# Changing a nanobody against a CBS domain protein

The target was a CBS domain-containing protein from Actinomycetes.

Target sequence: MPLLSARRLARRATLVTPDTPLAEAVRRAHTDHAGALVVVDHDGAPRGLVSEKAVTQTPEHRRPWVTVGDLTRGLEPDLTLPADLRGEALIEALRRAPAPEYLLLEPDGRVYGVLTVSDVDRTFTGI

Starting nanobody, numbered sequentially like the target: DVQLVESGGGLVQPGGSLRLSCAASESIVSDHTMAWYRQGPGEQRELVAVISLIGLTNYADSVKGRFTISRDNAKNMVYLLMSNLRPEDTAVYYCNRENKDPWGQGTQVTVSS

The two are predicted to dock like this:
Amino acid sequence: MPLLSARRLARRATLVTPDTPLAEAVRRAHTDHAGALVVVDHDGAPRGLVSEKAVTQTPEHRRPWVTVGDLTRGLEPDLTLPADLRGEALIEALRRAPAPEYLLLEPDGRVYGVLTVSDVDRTFTGI
Amino acid sequence: DVQLVESGGGLVQPGGSLRLSCAASESIVSDHTMAWYRQGPGEQRELVAVISLIGLTNYADSVKGRFTISRDNAKNMVYLLMSNLRPEDTAVYYCNRENKDPWGQGTQVTVSS
């Protein structure tokens, strides 16, 4: 339990604005070697996560003309977690609002990264 | 029924390279985030690498910079290119759709001088 840390488990995210073309956002994420795409406003405040299923349903020739804003899943309060969560507090947060992915936020509301539940050792979570 | 067949393992010296392949039945690869796991003797399976539906990747710290996961949705295949192999990489390697039944038989990788 003491070794569980949201910061250590986080995936690096490429941050894009809602008006970013989908093709560009995906290209940036690959170039950055990022593990996630996160949509932020121009001030850096989180707006949501890009729906990868919606991306795959968008034909490749249309992606330069579609924006990530059209494919963003909005933020529910339960889909954001403090980046400082550790140990039992992290486990309880995951169990309270089960989701495949969460945005990790700094105390000032900036995006730290993305926590993906499949990355957490199942022996600690029981999921 | 879902079937997963891993191949490409073998015996290799430290510093060597191997390319693992995973053939999936049906449209498993194109519909799922896919991952490679490994299991050493007496150990639990551990996540090695993951590739999302749109090709975003993450790796266990122990393999970052040495392993590369990729997918070919048209062929329903997943790959793991392993470079600069070390004895601690010795394990049976499995591909899977994020730790769900069923599993394949795996492919043995042995790194030894």

All structures here were predicted, and every effect on binding was computed from them rather than measured.

## Mutant 1: N58S

Asn58, in the binder's CDR2 loop, rested against Arg11 on a strand of the target. N58S left the binder's predicted hold tighter than in the starting design, and this mutant became the current lead.

Serine still lay against Arg11. The shorter polar side chain may have fitted more easily beside the bulky arginine.

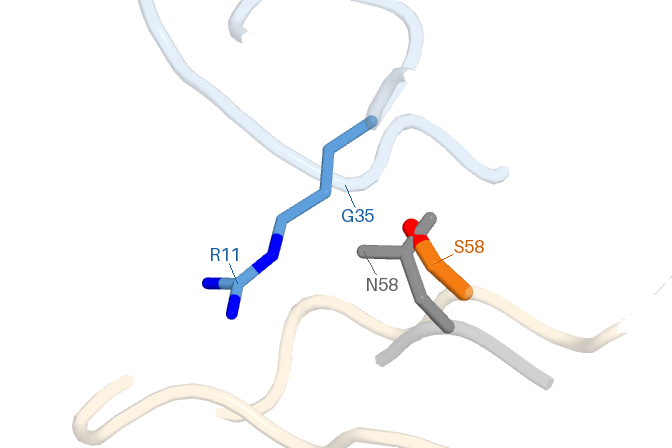
N58S near the target's Arg11 and Gly35, with the old side chain in gray, the new one in orange and target residues in blue. The close-ups each come from a single predicted structure, whose polar contacts are dashed; the description keeps to bonds found in a majority of the models.

## Mutant 2: V50P and G55D

In CDR2, Val50 grazed the target's Arg11 and Asp119, while Gly55 brushed its His30. As a result of V50P and G55D, predicted affinity increased, and both were carried forward.

Pro50 sat more snugly on Arg11, and Asp55 only skimmed His30. Elsewhere, the binder's Leu56 lost its packing on His30, and its Glu98 lost a salt bridge to Arg11. Proline's compact ring may have suited the arginine, but neither change could be credited alone.

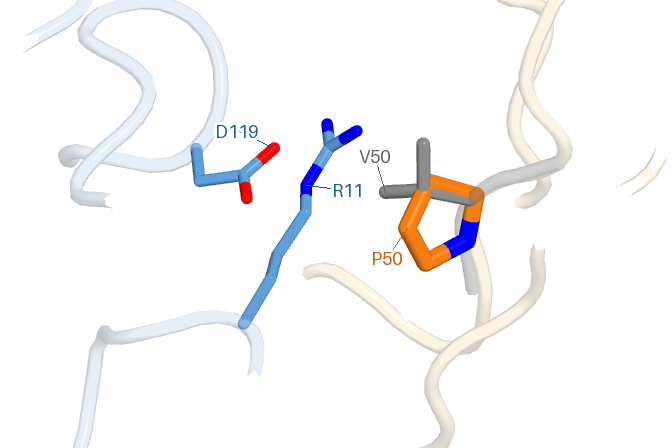
V50P with the target's Arg11 and Asp119.

## Mutant 3: N99G

Asn99, in CDR3, hydrogen-bonded to the backbone of the target's Ser118 and pressed against both Ser118 and Arg122. The sequence containing N99G was predicted to bind more loosely than the current lead and was dropped.

Glycine kept only a faint touch on Arg122, although the binder's Tyr37 now leaned on that residue. Removing the side chain probably cost a useful polar grip on this target helix.

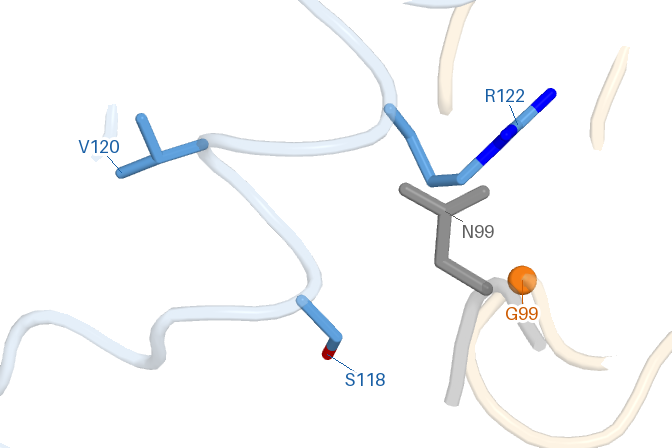
N99G with the target's Ser118, Val120 and Arg122.

## Mutant 4: L56R

The binder's Leu56 nestled against the target's Ala29, Gly35 and Ala36. The L56R variant was predicted to bind far less avidly than the current lead, which stayed in place.

No reliable bound arrangement emerged. Alanine and glycine offer a largely nonpolar surface, where a long, charged arginine would probably struggle to replace leucine's fit.

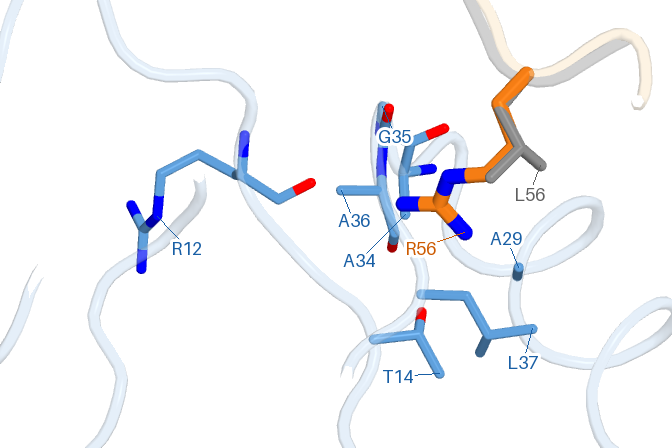
L56R laid onto the earlier design's pose, near target residues including Ala29, Gly35 and Ala36.

## Mutant 5: P50V and L56I

Pro50 lay on the target's Arg11, and Leu56 covered its Ala29, Gly35 and Ala36. Placing P50V and L56I in CDR2 strongly disfavored predicted binding, so neither was kept.

The complex could not be modelled with confidence. Isoleucine is as hydrophobic as leucine but branches closer to the backbone, which may have spoiled the fit. The simultaneous loss of proline left the cause uncertain.

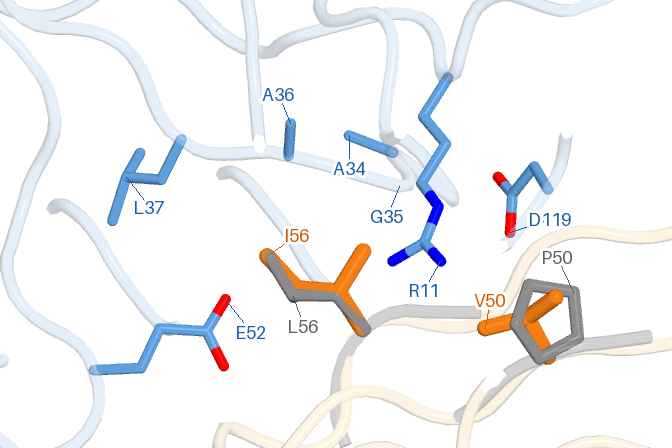
L56I and P50V laid onto the earlier design's pose, near target residues including Arg11, Gly35, Ala36 and Asp119.

## Mutant 6: S52T and E98Q

The binder's Ser52 hydrogen-bonded to the target's Glu52, while Glu98 in CDR3 lightly touched the target's Ser118. S52T and E98Q left the modelled hold much looser than the current lead's, and both were discarded.

Thr52 kept the hydrogen bond and added packing on Glu52. Gln98 rested on Ser118 and hydrogen-bonded to the target's Asp119, and the binder's Asn99 gained a backbone hydrogen bond to Arg122. These gains did not explain the result. Losing a negative charge near the target's arginines was one possible cause.

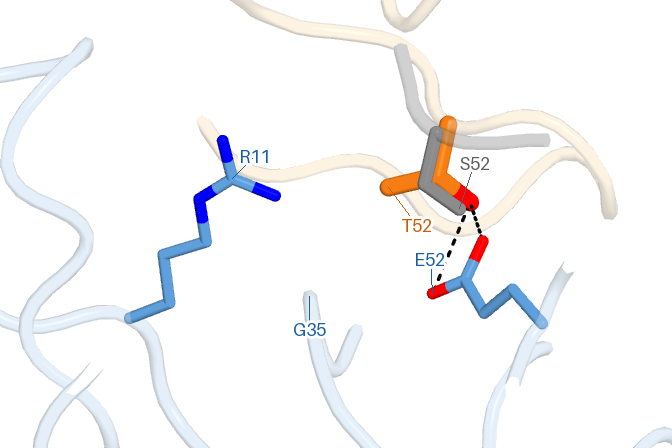
S52T with the target's Arg11, Gly35 and Glu52.

## Mutant 7: D31N and N99T

Asp31 in CDR1 formed a salt bridge with the target's Lys53, and Asn99 held its Ser118 and Arg122. With D31N and N99T, computed affinity decreased, and the current lead stood.

Neutral Asn31 only grazed Lys53. Thr99 made slight contact with Ser118 and Arg122 and lacked asparagine's hydrogen bond. Either lost interaction could have accounted for the decline.

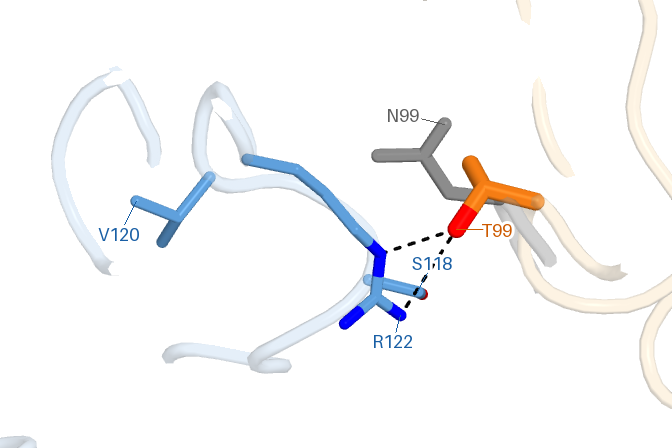
N99T with the target's Ser118, Val120 and Arg122.

## Mutant 8: I54Y and S58N

The binder's Ile54 made backbone hydrogen bonds to the target's His30 and Glu52 and packed against Glu52 and Val55. Ser58 lightly touched the target's Arg11 and Gly35 in this model. The sequence containing I54Y and S58N was predicted to bind far more loosely and was set aside.

It had no dependable docked position. Since the starting design had accommodated Asn58, tyrosine was the likelier culprit, perhaps because its ring crowded the target helix. It was not tested alone.

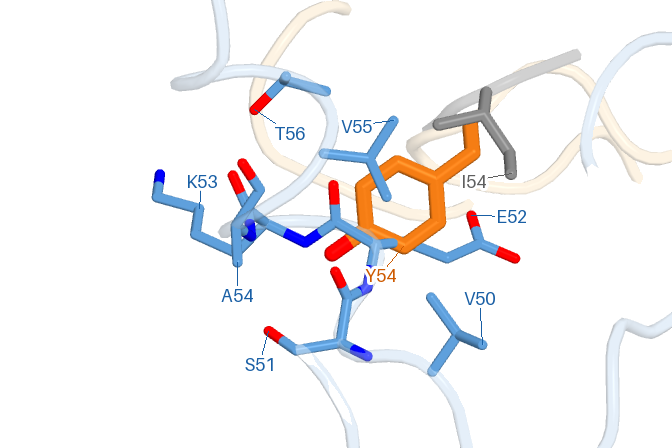
I54Y laid onto the earlier design's pose, near target residues including Glu52, Lys53 and Val55.

## Mutant 9: H32N and T57I

His32 in CDR1 had no consistent contact with the target, and Thr57 in CDR2 skimmed the target loop of His33, Ala34 and Gly35. The H32N and T57I variant was predicted to bind more avidly and became the current lead.

Asn32 also lacked a stable contact, and Ile57 brushed the same loop. The visible gain came at the binder's Glu98, which recovered its salt bridge to Arg11 and hydrogen-bonded to Ser118. The benefit may have been indirect, through loop positioning, and could not be assigned to either change.

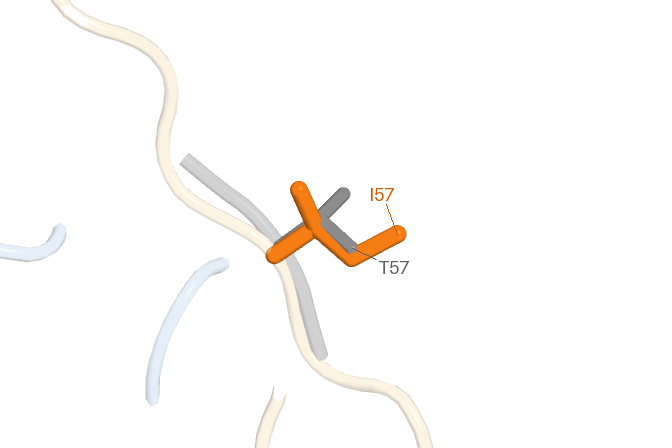
T57I, with no target residue close enough to be drawn.

## Mutant 10: D55S and N99W

The binder's Asp55 brushed the target's His30, and Asn99 now rested on its Ser118. Introducing D55S and N99W disfavored predicted binding, and the current lead was retained.

Ser55 stayed in light contact with His30, while Trp99 lay across both Ser118 and Arg122. However, the binder's Leu56 lost its packing on the target's Ala29. That loss may have outweighed the extra aromatic contact, though the responsible change was unclear.

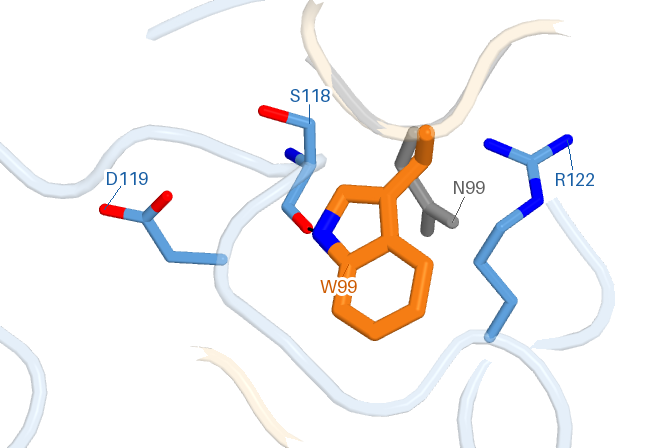
N99W with the target's Ser118, Asp119 and Arg122.

## Mutant 11: L56S and I57W

Leu56 sat on the target's Ala29, Gly35 and Ala36, and neighboring Ile57 grazed the target loop from His33 to Gly35. L56S and I57W left the predicted hold far looser than the current lead's, and both were dropped.

The binder could not be placed reliably. Serine presumably gave up leucine's nonpolar packing, while tryptophan may have added awkward bulk next door.

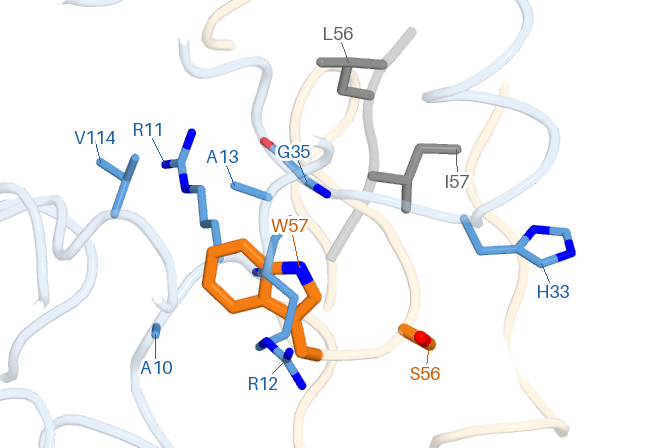
L56S and I57W laid onto the earlier design's pose, near target residues including Arg11, His33 and Gly35.

## Mutant 12: S58P

The binder's Ser58 lay against the target's Arg11. As a result of S58P, predicted affinity fell sharply, and serine stayed.

Pro58 packed on both Arg11 and Gly35, but the framework residue Leu47 lost its contact with the target's Asp119. Proline restricts the backbone and removes its hydrogen-bond donor, so it may have shifted how this stretch met the target.

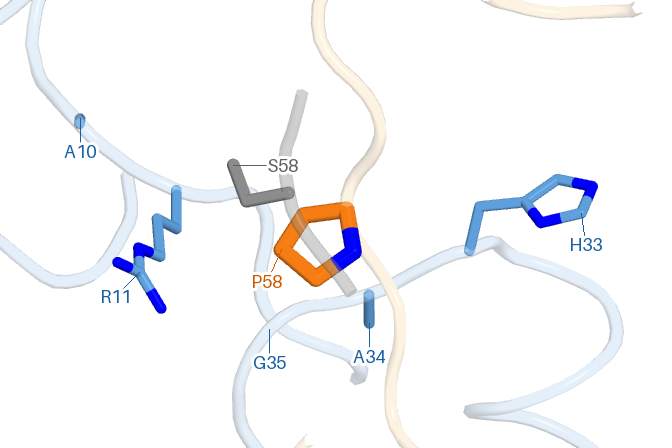
S58P with target residues including Arg11, Ala34 and Gly35.

## Mutant 13: L53E and I57F

The binder's Leu53 packed against the target's Glu52 and made a backbone hydrogen bond to it. Ile57 skimmed the target's His33, Ala34 and Gly35. The sequence containing L53E and I57F was expected to bind much more loosely, so the current lead remained.

The prediction gave no trustworthy complex. A glutamate beside Glu52 would plausibly be repelled, although the larger ring at position 57 could also have contributed.

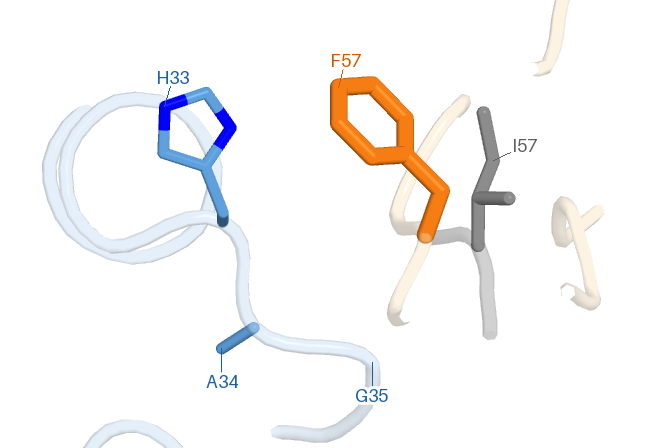
I57F with the target's His33, Ala34 and Gly35.

## Mutant 14: L56S

This time L56S came alone, replacing the leucine that covered the target's Ala29, Gly35 and Ala36. The variant was predicted to bind far less avidly than the current lead and was not kept.

Again, no convincing bound position appeared. Serine was therefore enough to cause such a loss without the tryptophan of mutant 11, probably because it was too small and polar for this patch.

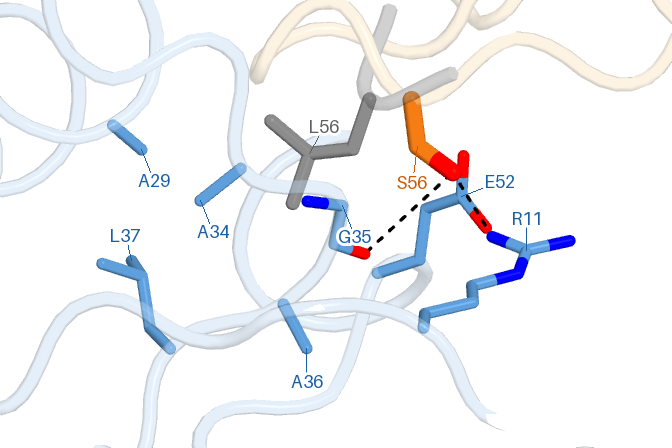
L56S laid onto the earlier design's pose, near target residues including Ala29, Gly35 and Ala36.

## Mutant 15: P50V and D55G

The binder's Pro50 rested on the target's Arg11, and Asp55 lightly touched its His30. P50V and D55G, which restored the starting residues, strongly disfavored predicted binding and were discarded.

Val50 still packed on Arg11, and Gly55 even made a backbone hydrogen bond to His30, so the contacts did not explain the drop. Proline and aspartate both allow less backbone freedom than their replacements and may have steadied CDR2. As in mutant 2, their effects could not be separated.

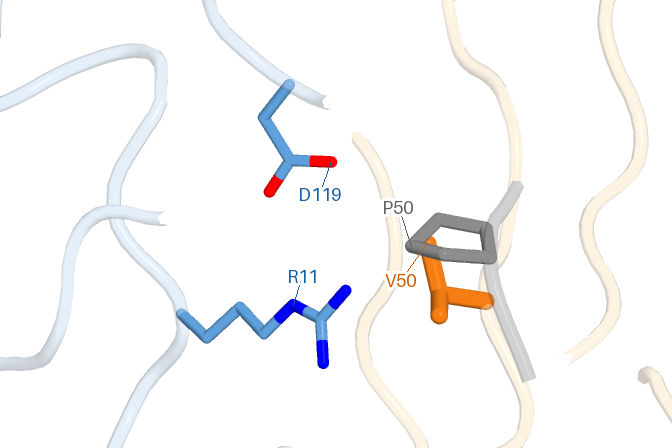
P50V with the target's Arg11 and Asp119.

## Mutant 16: P50T and S58I

The binder's Pro50 and Ser58 both lay against the target's Arg11. P50T and S58I left the computed hold much looser, and the current lead stood.

Thr50 only grazed Arg11, while Ile58 pressed on Arg11 and Gly35. The binder's Leu47 moved from the target's Asp119 to Arg122, and Glu98 lost its hydrogen bond to Ser118. Together, the branched side chains may have nudged the binder out of position.

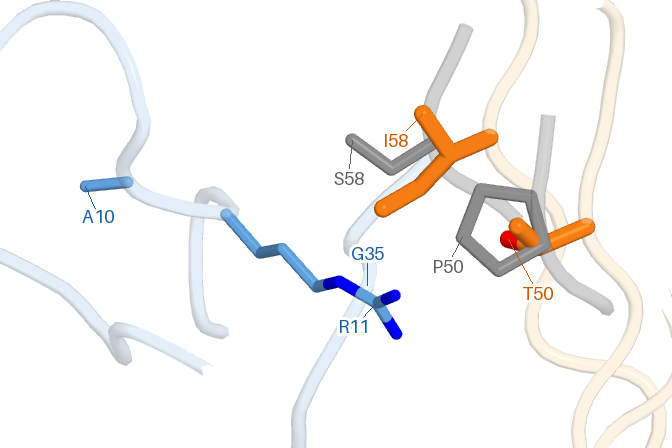
S58I and P50T with the target's Ala10, Arg11 and Gly35.

## Mutant 17: L56A

The binder's Leu56 packed against the target's Ala29, Gly35 and Ala36. With L56A, predicted affinity decreased steeply, and the change was dropped.

No bound arrangement was predicted with confidence. Alanine is nonpolar but short, so the result suggested that this patch needed leucine's reach as well as its hydrophobic character.

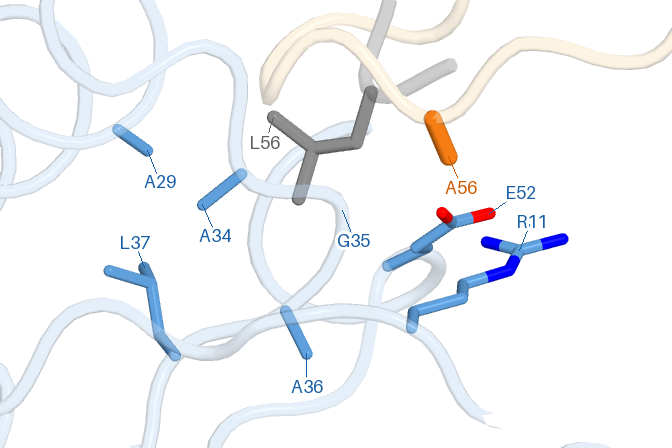
L56A laid onto the earlier design's pose, near target residues including Ala29, Gly35 and Ala36.

## The final design and what the target wants

The best design was mutant 9, carrying H32N, V50P, G55D, T57I and N58S. It had a confidently modelled interface and was predicted to bind far better than the starting nanobody.

Final sequence: DVQLVESGGGLVQPGGSLRLSCAASESIVSDNTMAWYRQGPGEQRELVAPISLIDLISYADSVKGRFTISRDNAKNMVYLLMSNLRPEDTAVYYCNRENKDPWGQGTQVTVSS

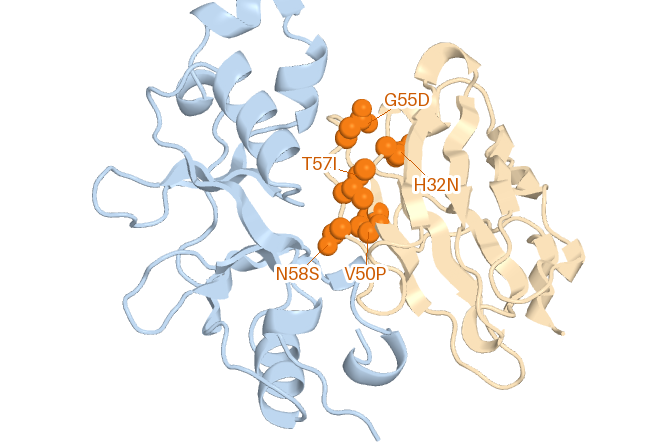
The final complex, with the target in pale blue, the binder in pale orange and side chains that differ from the start as orange spheres.

The predictions favored an interface centered on CDR2. The clearest preference was for leucine at binder position 56, over the target's Ala29, Gly35 and Ala36. Arginine, serine and alanine each undid the modelled complex, as did isoleucine alongside P50V. Around the target's Glu52, the favored design kept a hydrogen-bonding Ser52 and aliphatic Leu53 and Ile54, whose backbones added hydrogen bonds.

Against the target's Arg11, the predictions favored compact Pro50 and small, polar Ser58 on the binder, with acidic Glu98 supplying a salt bridge. The binder's Glu98 and Asn99 also met the target's Ser118, while framework Leu47 lay on Asp119 and Asp61 paired with Arg8. Asn32, Asp55 and Ile57 belonged to favored pairs despite little or no target contact.

The predictions argued against proline at binder position 58 and glycine at 99. With less certainty, since these came in pairs, they also disfavored acid at 53, aromatic bulk at 54, 57 or 99, and neutralizing Asp31 or Glu98. Extra contacts often accompanied weaker predicted binding, so the models favored preserving the fit of CDR2 over simply touching more of the target.